Designing a nanobody against an SRPBCC family protein

The surface this nanobody covers is mostly β-strand, with some neighboring loop residues, and it mixes charged side chains with small hydrophobic patches. It belongs to an SRPBCC family protein from Micrococcales, and the sequence may be just one domain. All structures here are computed, so every effect on binding is a prediction rather than a measurement.

Target: MRLQRIVTVEKPLEKVFAYLSDFTTTTEWDPGTVRTVRTSGDGGFGTEYQNTSTFAGRQTELTYVVVDLVPNRHISLRGENKTVIANDTMTFREAGGKTEVTYTADFTFKGITRFIAPFLKPAFTRLGDEAETGMASALARL

Starting nanobody: QVQLVESGGGLVQPGRSLRLSCAASGYTDDDTWEAWYRQAPGKQRELVASILNYERTRYADSVKGRFTISRDNGKNTVYLQMNSLKPEDTAVYYCNVSVRQYWGQGTQVTVSS

Modelled complex:
């Protein structure tokens, strides 16, 4: 299951990248996130975060690792627990004096959980819409 | 049940090579994470190299150009080829499948004159 949202903001690309590439800021801009804390690393390849989120009325925890990072261009993270894989990528480009952020999240459900995933589609859509709004608001205040 | 068996560690002189192996069993996910981590005394465990979906490899800057992660699909075995070893590479090396979920017992690599 794939979510993709695009946020455009009149802010310098380097400031936008510095903010969003620190995954702990999901605590500030993602309404679905209860807390994201860095548990290892300095923000580069192999940095780990523990994310606690609310989804479909339940708390869930994922461990995220930074699996690719090119400064001011993109960052990719893989989040995983016993039931779900989340592959998140943010890409950054300058367009018309603005910064465009494309956030792509690919969710894969493990084992028998994959059979309930289609019924969760409305909750994923709402999650994506709320995160887009929260990100746009946070970036506007940079 | 996922099981990981590491081998290939040892004591070597600087500039030499070692090849670590991790024989894996009990997983069949379509979207896979396989990695080597290392932990030096007094330091946090750090990611050294990873393979995503059996093909996309990534490396820590400290080992790029010297280490190569690979796998043999027929044997379900993940390898770490470590060339041009330095004393700074001294650590316990751990095989990992699925982020933070399945770990081997670790194999010691010591690089010393």
């Amino acid at each position: 299951m794939r979510l993709q949202r695009i946020v455009t903001v009149e802010k310098p690309l380097e400031k936008v990248f510095a903010y969003l590439s620190d995954f702990t800021t999901t605590t500030e801009w993602d309404p679905g996130t209860v807390r994201t804390v860095r548990t290892s690393g300095d923000g580069g390849f192999g940095t780990e975060y523990q994310n606690t989120s609310t989804f479909a009325g339940r708390q869930t925890e994922l461990t995220y690792v930074v699996v690719d990072l090119v400064p001011n261009r993109h960052i990719s993270l893989r989040g995983e627990n016993k039931t779900v894989i989340a592959n998140d990528t943010m890409t950054f480009r300058e367009a018309g004096g603005k910064t465009e952020v494309t956030y792509t999240a690919d969710f894969t459900f493990k084992g028998i959980t994959r059979f309930i995933a289609p019924f969760l589609k409305p909750a994923f859509t709402r999650l994506g819409d709320e995160a887009e709004t929260g990100m746009a608001s946070a970036l506007a205040r940079l | 049940q996922v099981q990981l068996v590491e081998s290939g560690g040892g004591l070597v002189q600087p500039g030499r090579s070692l090849r670590l192996s991790c024989a894996a069993s009990g997983y069949t996910d379509d979207d896979t994470w396989e990695a080597w981590y290392r932990q030096a005394p007094g330091k946090q465990r750090e990611l050294v190299a990873s393979i995503l979906n059996y093909e996309r490899t990534r490396y820590a800057d400290s080992v790029k150009g010297r280490f190569t992660i690979s796998r043999d699909n027929g044997k379900n075995t993940v390898y770490l080829q470590m060339n041009s070893l330095k004393p700074e590479d001294t650590a316990v090396y751990y095989c990992n499948v699925s982020v933070r979920q399945y770990w081997g017992q670790g194999t010691q690599v010591t690089v010393s004159s």

Residues are numbered sequentially along each chain, not by an antibody scheme. Each step edits the parent sequence, the best design so far, and is compared with it.

Step 1. The binder's Leu52, in CDR2, rests against target Arg78. How does L52W look for predicted binding?

Result: Poor; modeled binding deteriorates, and the parent stays. The tryptophan lies against target Asn87 instead, and binder Trp33 loses target Val65. The large ring probably crowds this part of the interface.

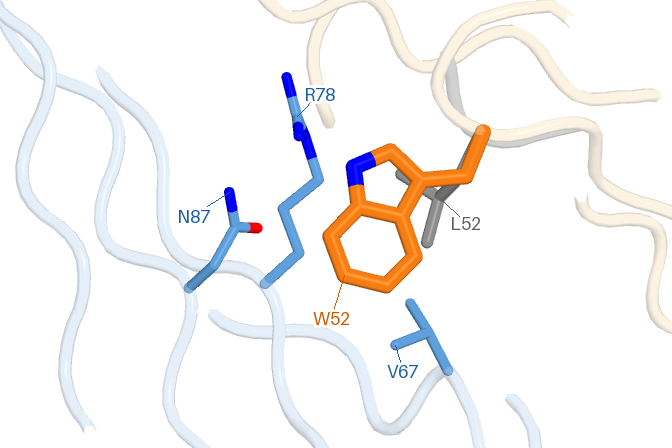
L52W near target Val67, Arg78 and Asn87, with the old side chain gray, the new one orange and target residues blue. In every panel, a dashed line is a polar contact in that particular model; the text goes by what most predictions agree on, which may be fewer bonds.

Step 2. Binder Ser50 (CDR2) grazes target Phe45, and Ser98 (CDR3) hydrogen-bonds to target Glu80. Is predicted binding diminished in the S50R, S98V variant?

Result: Yes, greatly, and both edits are dropped. The model cannot place the binder reliably. Added bulk and charge at 50 or the missing hydroxyl at 98 could be responsible.

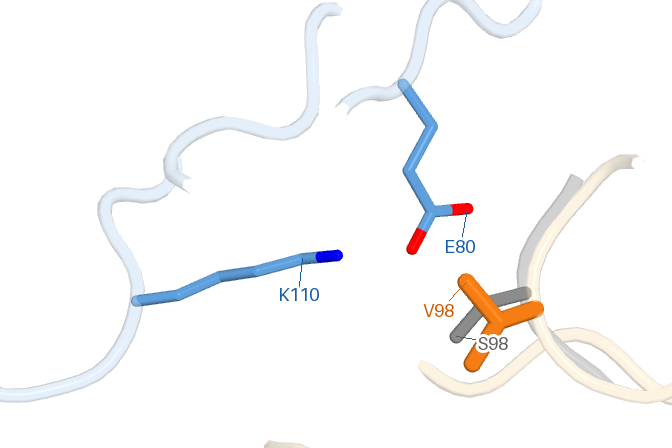
S98V with target Glu80 and Lys110.

Step 3. Binder Thr32, in CDR1, only brushes target Arg78. With T32S, is modeled binding tightened or loosened?

Result: Tightened, the prediction suggests, and T32S joins the parent sequence. The serine touches just as lightly. Binder Ser98 gains a hydrogen bond to target Lys110, while binder Gln101 loses one to the backbone of target Asn81. Removing a methyl may let the loop settle, but the contacts offer no clear explanation.

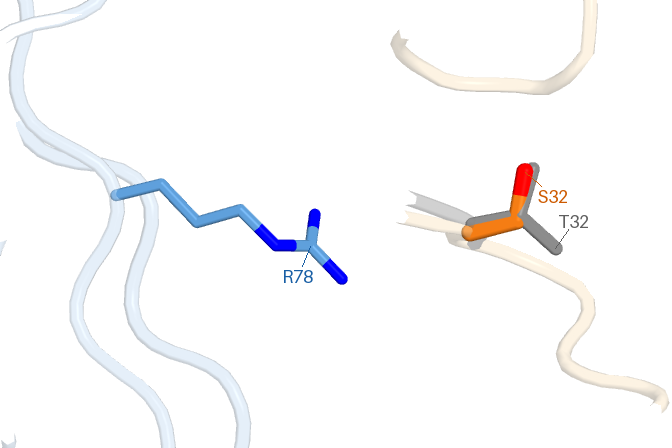
T32S beside target Arg78.

Step 4. Binder Arg58, in CDR2, leans on target Phe45 and forms a salt bridge with target Asp68. Does predicted binding survive R58K intact?

Result: No, it weakens in the model, so arginine stays. Lysine keeps both interactions, although binder Leu52 loses a contact with target Val67. Preserving the charge is apparently not enough, and the cause of the decline is uncertain.

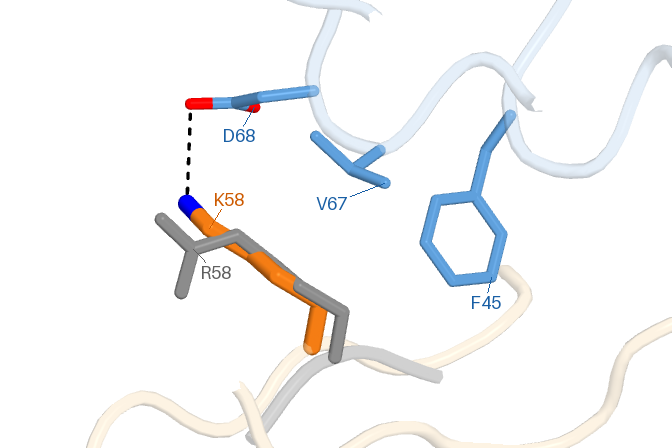
R58K with target Phe45, Val67 and Asp68.

Step 5. Binder Ser98 now hydrogen-bonds to both Glu80 and Lys110 of the target. How does S98V alone look for predicted binding?

Result: Unfavorable; computed binding falls, and the edit is discarded. Valine touches target Glu80 but makes neither bond, and a branched, nonpolar group probably sits badly between these charges. The decline is smaller than in step 2, suggesting that S50R contributed there, though the parent differs.

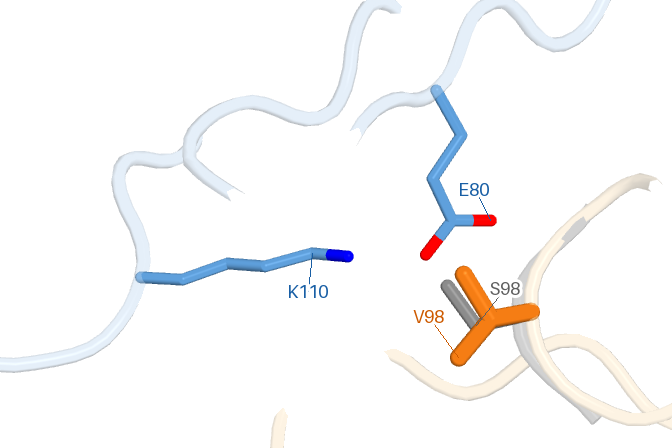
S98V with target Glu80 and Lys110.

Step 6. Binder Asp30, in CDR1, has no lasting contact with the target, while Leu52 touches target Val67 and Arg78. Is predicted binding diminished in the D30P, L52I variant?

Result: No; it is enhanced in the model, and both edits are carried forward. Pro30 settles on target Thr108, Ile52 keeps the Val67 contact, and binder Asp29 now packs against target Lys110. Proline may stiffen the loop, and isoleucine may suit the small hydrophobic patch, but their contributions cannot be separated.

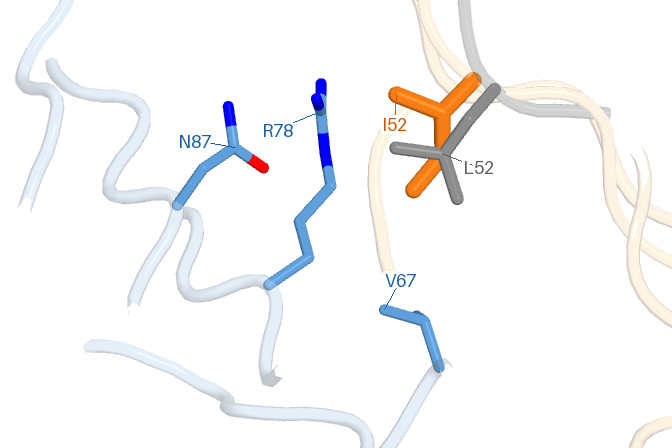
L52I with target Val67, Arg78 and Asn87.

Step 7. Binder Asp31, in CDR1, holds target Arg78 through a salt bridge and a backbone hydrogen bond, and also hydrogen-bonds to target Asn87. With D31N, is modeled binding tightened or loosened?

Result: Loosened, by the look of the model, so the parent stands. Asparagine hydrogen-bonds to target Arg78 and Thr108 and touches Ile85, but gives up the salt bridge and the Asn87 bond. Binder Asp29 and Pro30 also lose their holds on target Lys110 and Thr108. The negative charge may help position this whole stretch of CDR1.

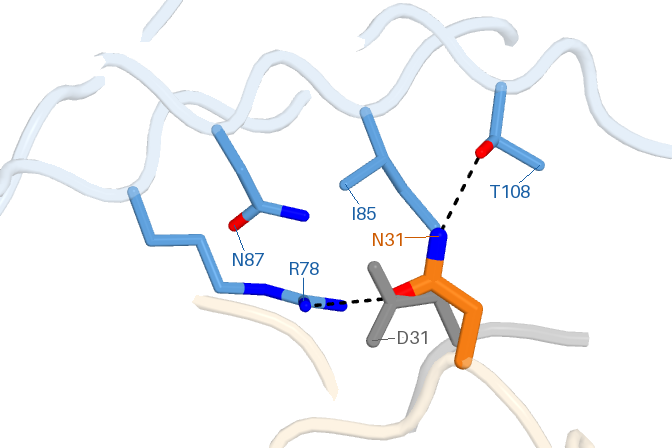
D31N among target Arg78, Ile85, Asn87 and Thr108.

Step 8. Binder Arg58 lies against target Phe45 and Asp68, pairing its charge with the latter. Does predicted binding survive R58G intact?

Result: Yes, and the model has it improving, so R58G enters the parent sequence. Glycine scarcely reaches target Phe45 and the salt bridge disappears, while binder Trp33 regains target Val65. Since lysine keeps the bridge and fares worse, the charge pair seems to be worth little. Removing the long side chain may let the binder seat better.

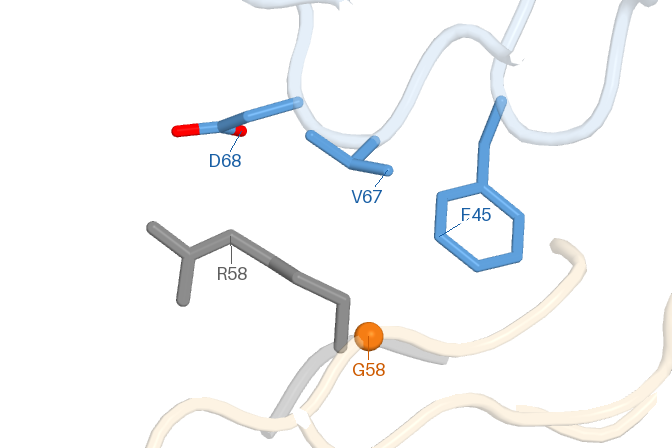
R58G with target Phe45, Val67 and Asp68.

Step 9. Binder Asp29, in CDR1, forms a salt bridge with target Lys110 while lying near the like-charged target Glu80. Binder Ser50 grazes target Phe45. How do D29S and S50D together look for predicted binding?

Result: Very poor; modeled binding deteriorates sharply, and neither edit is kept. No dependable pose emerges. Losing the bridge may matter, but this is also the second such outcome with a charge at 50, hinting that the position tolerates one badly.

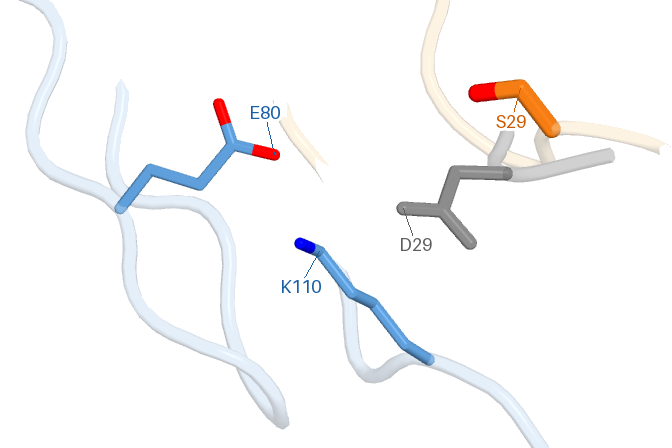
D29S, laid onto the earlier design's pose, with target Glu80 and Lys110.

Step 10. Binder Trp33, in CDR1, spans target Val65, Val67 and Arg78. Is predicted binding diminished in the W33Y variant?

Result: No, it is essentially undiminished in the model, but without a gain the parent stays. Tyrosine keeps only the Arg78 contact, and binder Tyr37 loses its hydrogen bond to target Glu48. New contacts may compensate, including binder Ile52 against target Arg78 and binder Ala60 against target Phe45.

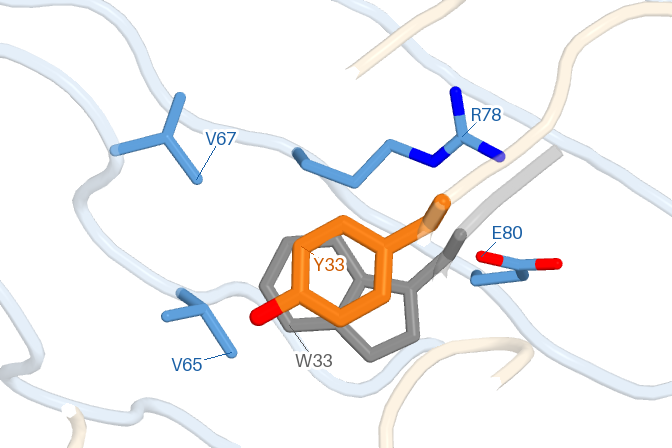
W33Y with target Val65, Val67, Arg78 and Glu80.

Step 11. Binder Trp33 therefore still covers the two target valines and Arg78. With W33F, is modeled binding tightened or loosened?

Result: Seemingly neither, in the prediction, and tryptophan remains. Phenylalanine touches target Val65 and Arg78. All three aromatic residues keep the arginine contact, suggesting that a ring against it matters more than the ring's size.

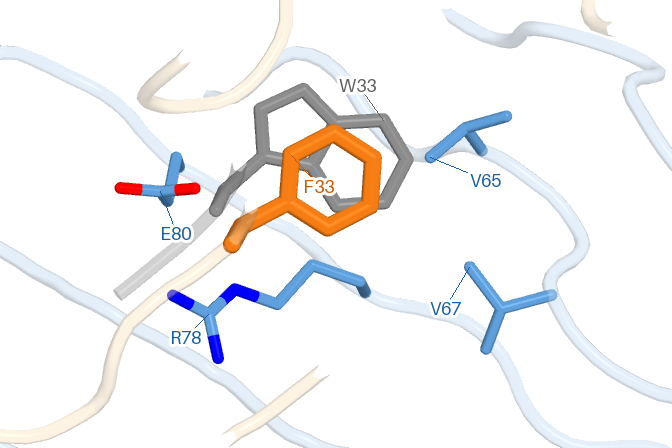
W33F with target Val65, Val67, Arg78 and Glu80.

Step 12. Binder Asp31 still engages target Arg78 and Asn87. Does predicted binding survive D31S intact?

Result: No, computed binding weakens, and aspartate stays. Serine retains only the backbone hydrogen bond to target Arg78, and binder Asp29 again lets go of target Lys110. Two neutral replacements with similar effects strengthen the case for an acid here.

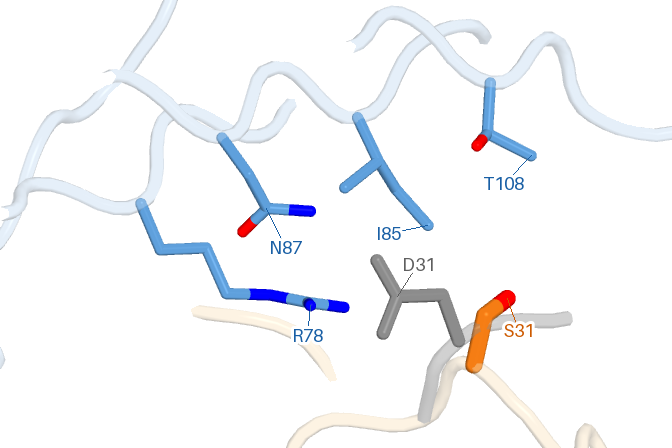
D31S among target Arg78, Ile85, Asn87 and Thr108.

Step 13. Binder Trp33 covers target Val65, Val67 and Arg78, and Arg100, in CDR3, forms a salt bridge with target Glu48. How do W33M and R100Y together look for predicted binding?

Result: Very poor; modeled binding drops steeply, and the pair is set aside. Met33 keeps target Val67 and Arg78 and adds a backbone hydrogen bond to Glu80. Tyr100 hydrogen-bonds to target Glu48 but cannot pair charges with it, and the bridge from binder Asp29 to target Lys110 breaks. The lost ring at 33, the lost charge at 100, or both may be to blame.

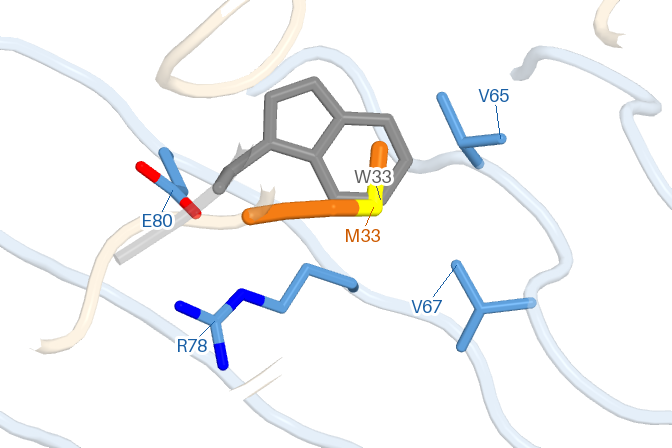
W33M with target Val65, Val67, Arg78 and Glu80.

Step 14. Binder Pro30 rests on target Thr108. Binder Val99, in CDR3, nestles among target Thr63, Val65, Arg78 and Glu80, with a backbone hydrogen bond to the last. Is predicted binding diminished in the P30Y, V99K variant?

Result: Yes, severely in the model, so the parent is unchanged. Tyr30 merely skims target Arg114, and Lys99 touches only target Glu80. The bridge from binder Asp29 goes too. A long, charged chain probably fits the valine's niche badly, though replacing the proline may also disturb CDR1.

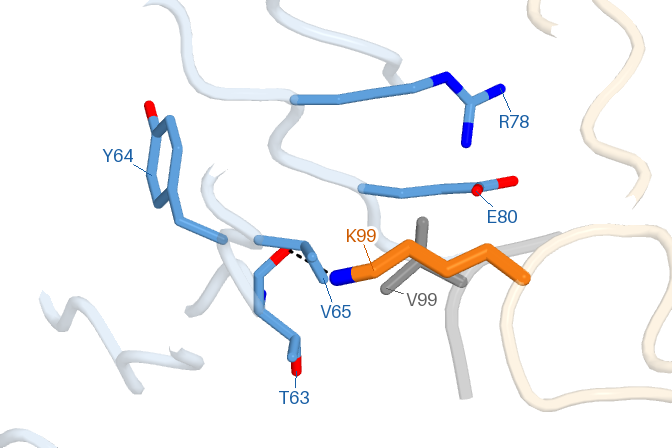
V99K with target Thr63, Tyr64, Val65, Arg78 and Glu80.

Step 15. Binder Tyr59, in CDR2, makes only glancing contact with target Phe45. With Y59F, is modeled binding tightened or loosened?

Result: Apparently neither; the prediction is about the same, and tyrosine stays. Phenylalanine is equally peripheral, so the hydroxyl probably contributes little.

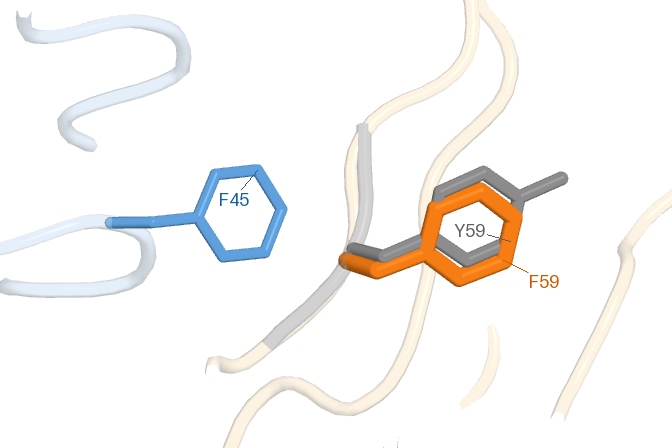
Y59F near target Phe45.

Step 16. Binder Asp31 bonds to target Arg78 and Asn87, while Ser32 brushes Arg78. Does predicted binding survive D31E and S32A intact?

Result: Yes, roughly intact in the model, though neither edit is adopted. Glu31 keeps the backbone bond to target Arg78 and the bond to Asn87 but loses the salt bridge, and Ala32 remains marginal. Binder Ser98 loses both hydrogen bonds, so these seem dispensable here. Unless alanine masks a loss, an acid that reaches target Asn87 may suffice at 31.

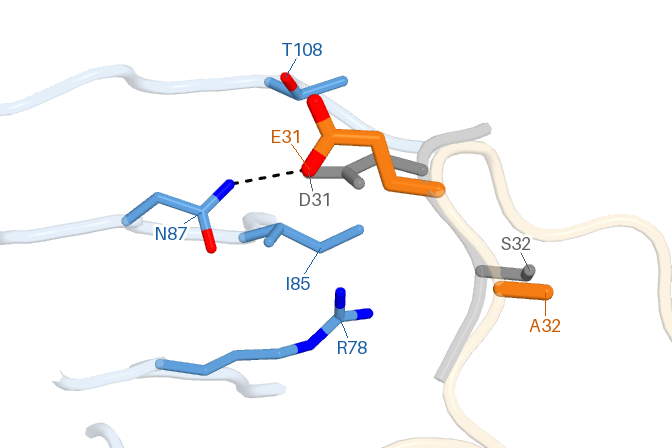
D31E and S32A with target Arg78, Ile85, Asn87 and Thr108.

Step 17. Binder Ser98 hydrogen-bonds to target Glu80 and Lys110, and Val99 fills the niche beside target Thr63 and Val65. How do S98D and V99S together look for predicted binding?

Result: Very poor; computed binding deteriorates heavily, and both are discarded. Asp98 finds no stable partner, Ser99 engages only target Glu80, and binder Asp29 loses target Lys110. Repulsion from Glu80 and lost hydrophobic packing are both plausible causes.

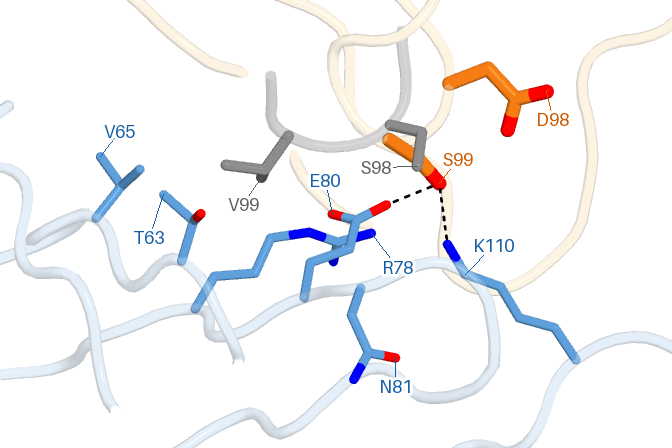
V99S and S98D with target Thr63, Val65, Arg78, Glu80, Asn81 and Lys110.

The best design is the one from step 8, carrying D30P, T32S, L52I and R58G. It is predicted to bind far better than the starting nanobody, and its modeled interface is confident.

Final nanobody: QVQLVESGGGLVQPGRSLRLSCAASGYTDPDSWEAWYRQAPGKQRELVASIINYERTGYADSVKGRFTISRDNGKNTVYLQMNSLKPEDTAVYYCNVSVRQYWGQGTQVTVSS

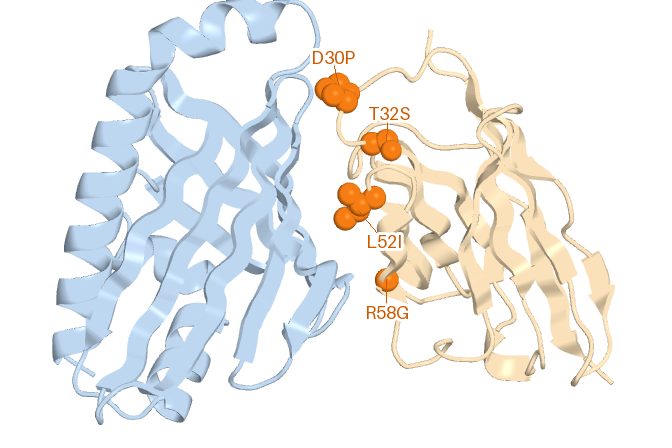
The final complex, with the target pale blue, the binder pale orange and side chains that differ from the start as orange spheres.

Against this target, the predictions favor a binder that surrounds target Arg78, with an acid at binder position 31 that also reaches target Asn87, an aromatic ring at 33, and valine at 99 against target Thr63 and Val65. Around that center, the best model pairs binder Asp29 with target Lys110, and binder Arg100 and Tyr37 with target Glu48. Framework Leu47 covers target Phe45 and Gly46. Serine is favored at binder positions 32 and 98, glycine at 58, and proline at 30 together with isoleucine at 52.

The predictions argue against tryptophan at 52, asparagine or serine at 31, valine at 98, and a long basic side chain at 58, even one that forms a salt bridge. Charges at 50, polar replacements at 99 and loss of the charge at 29 or 100 also look risky, though each is seen only alongside another edit.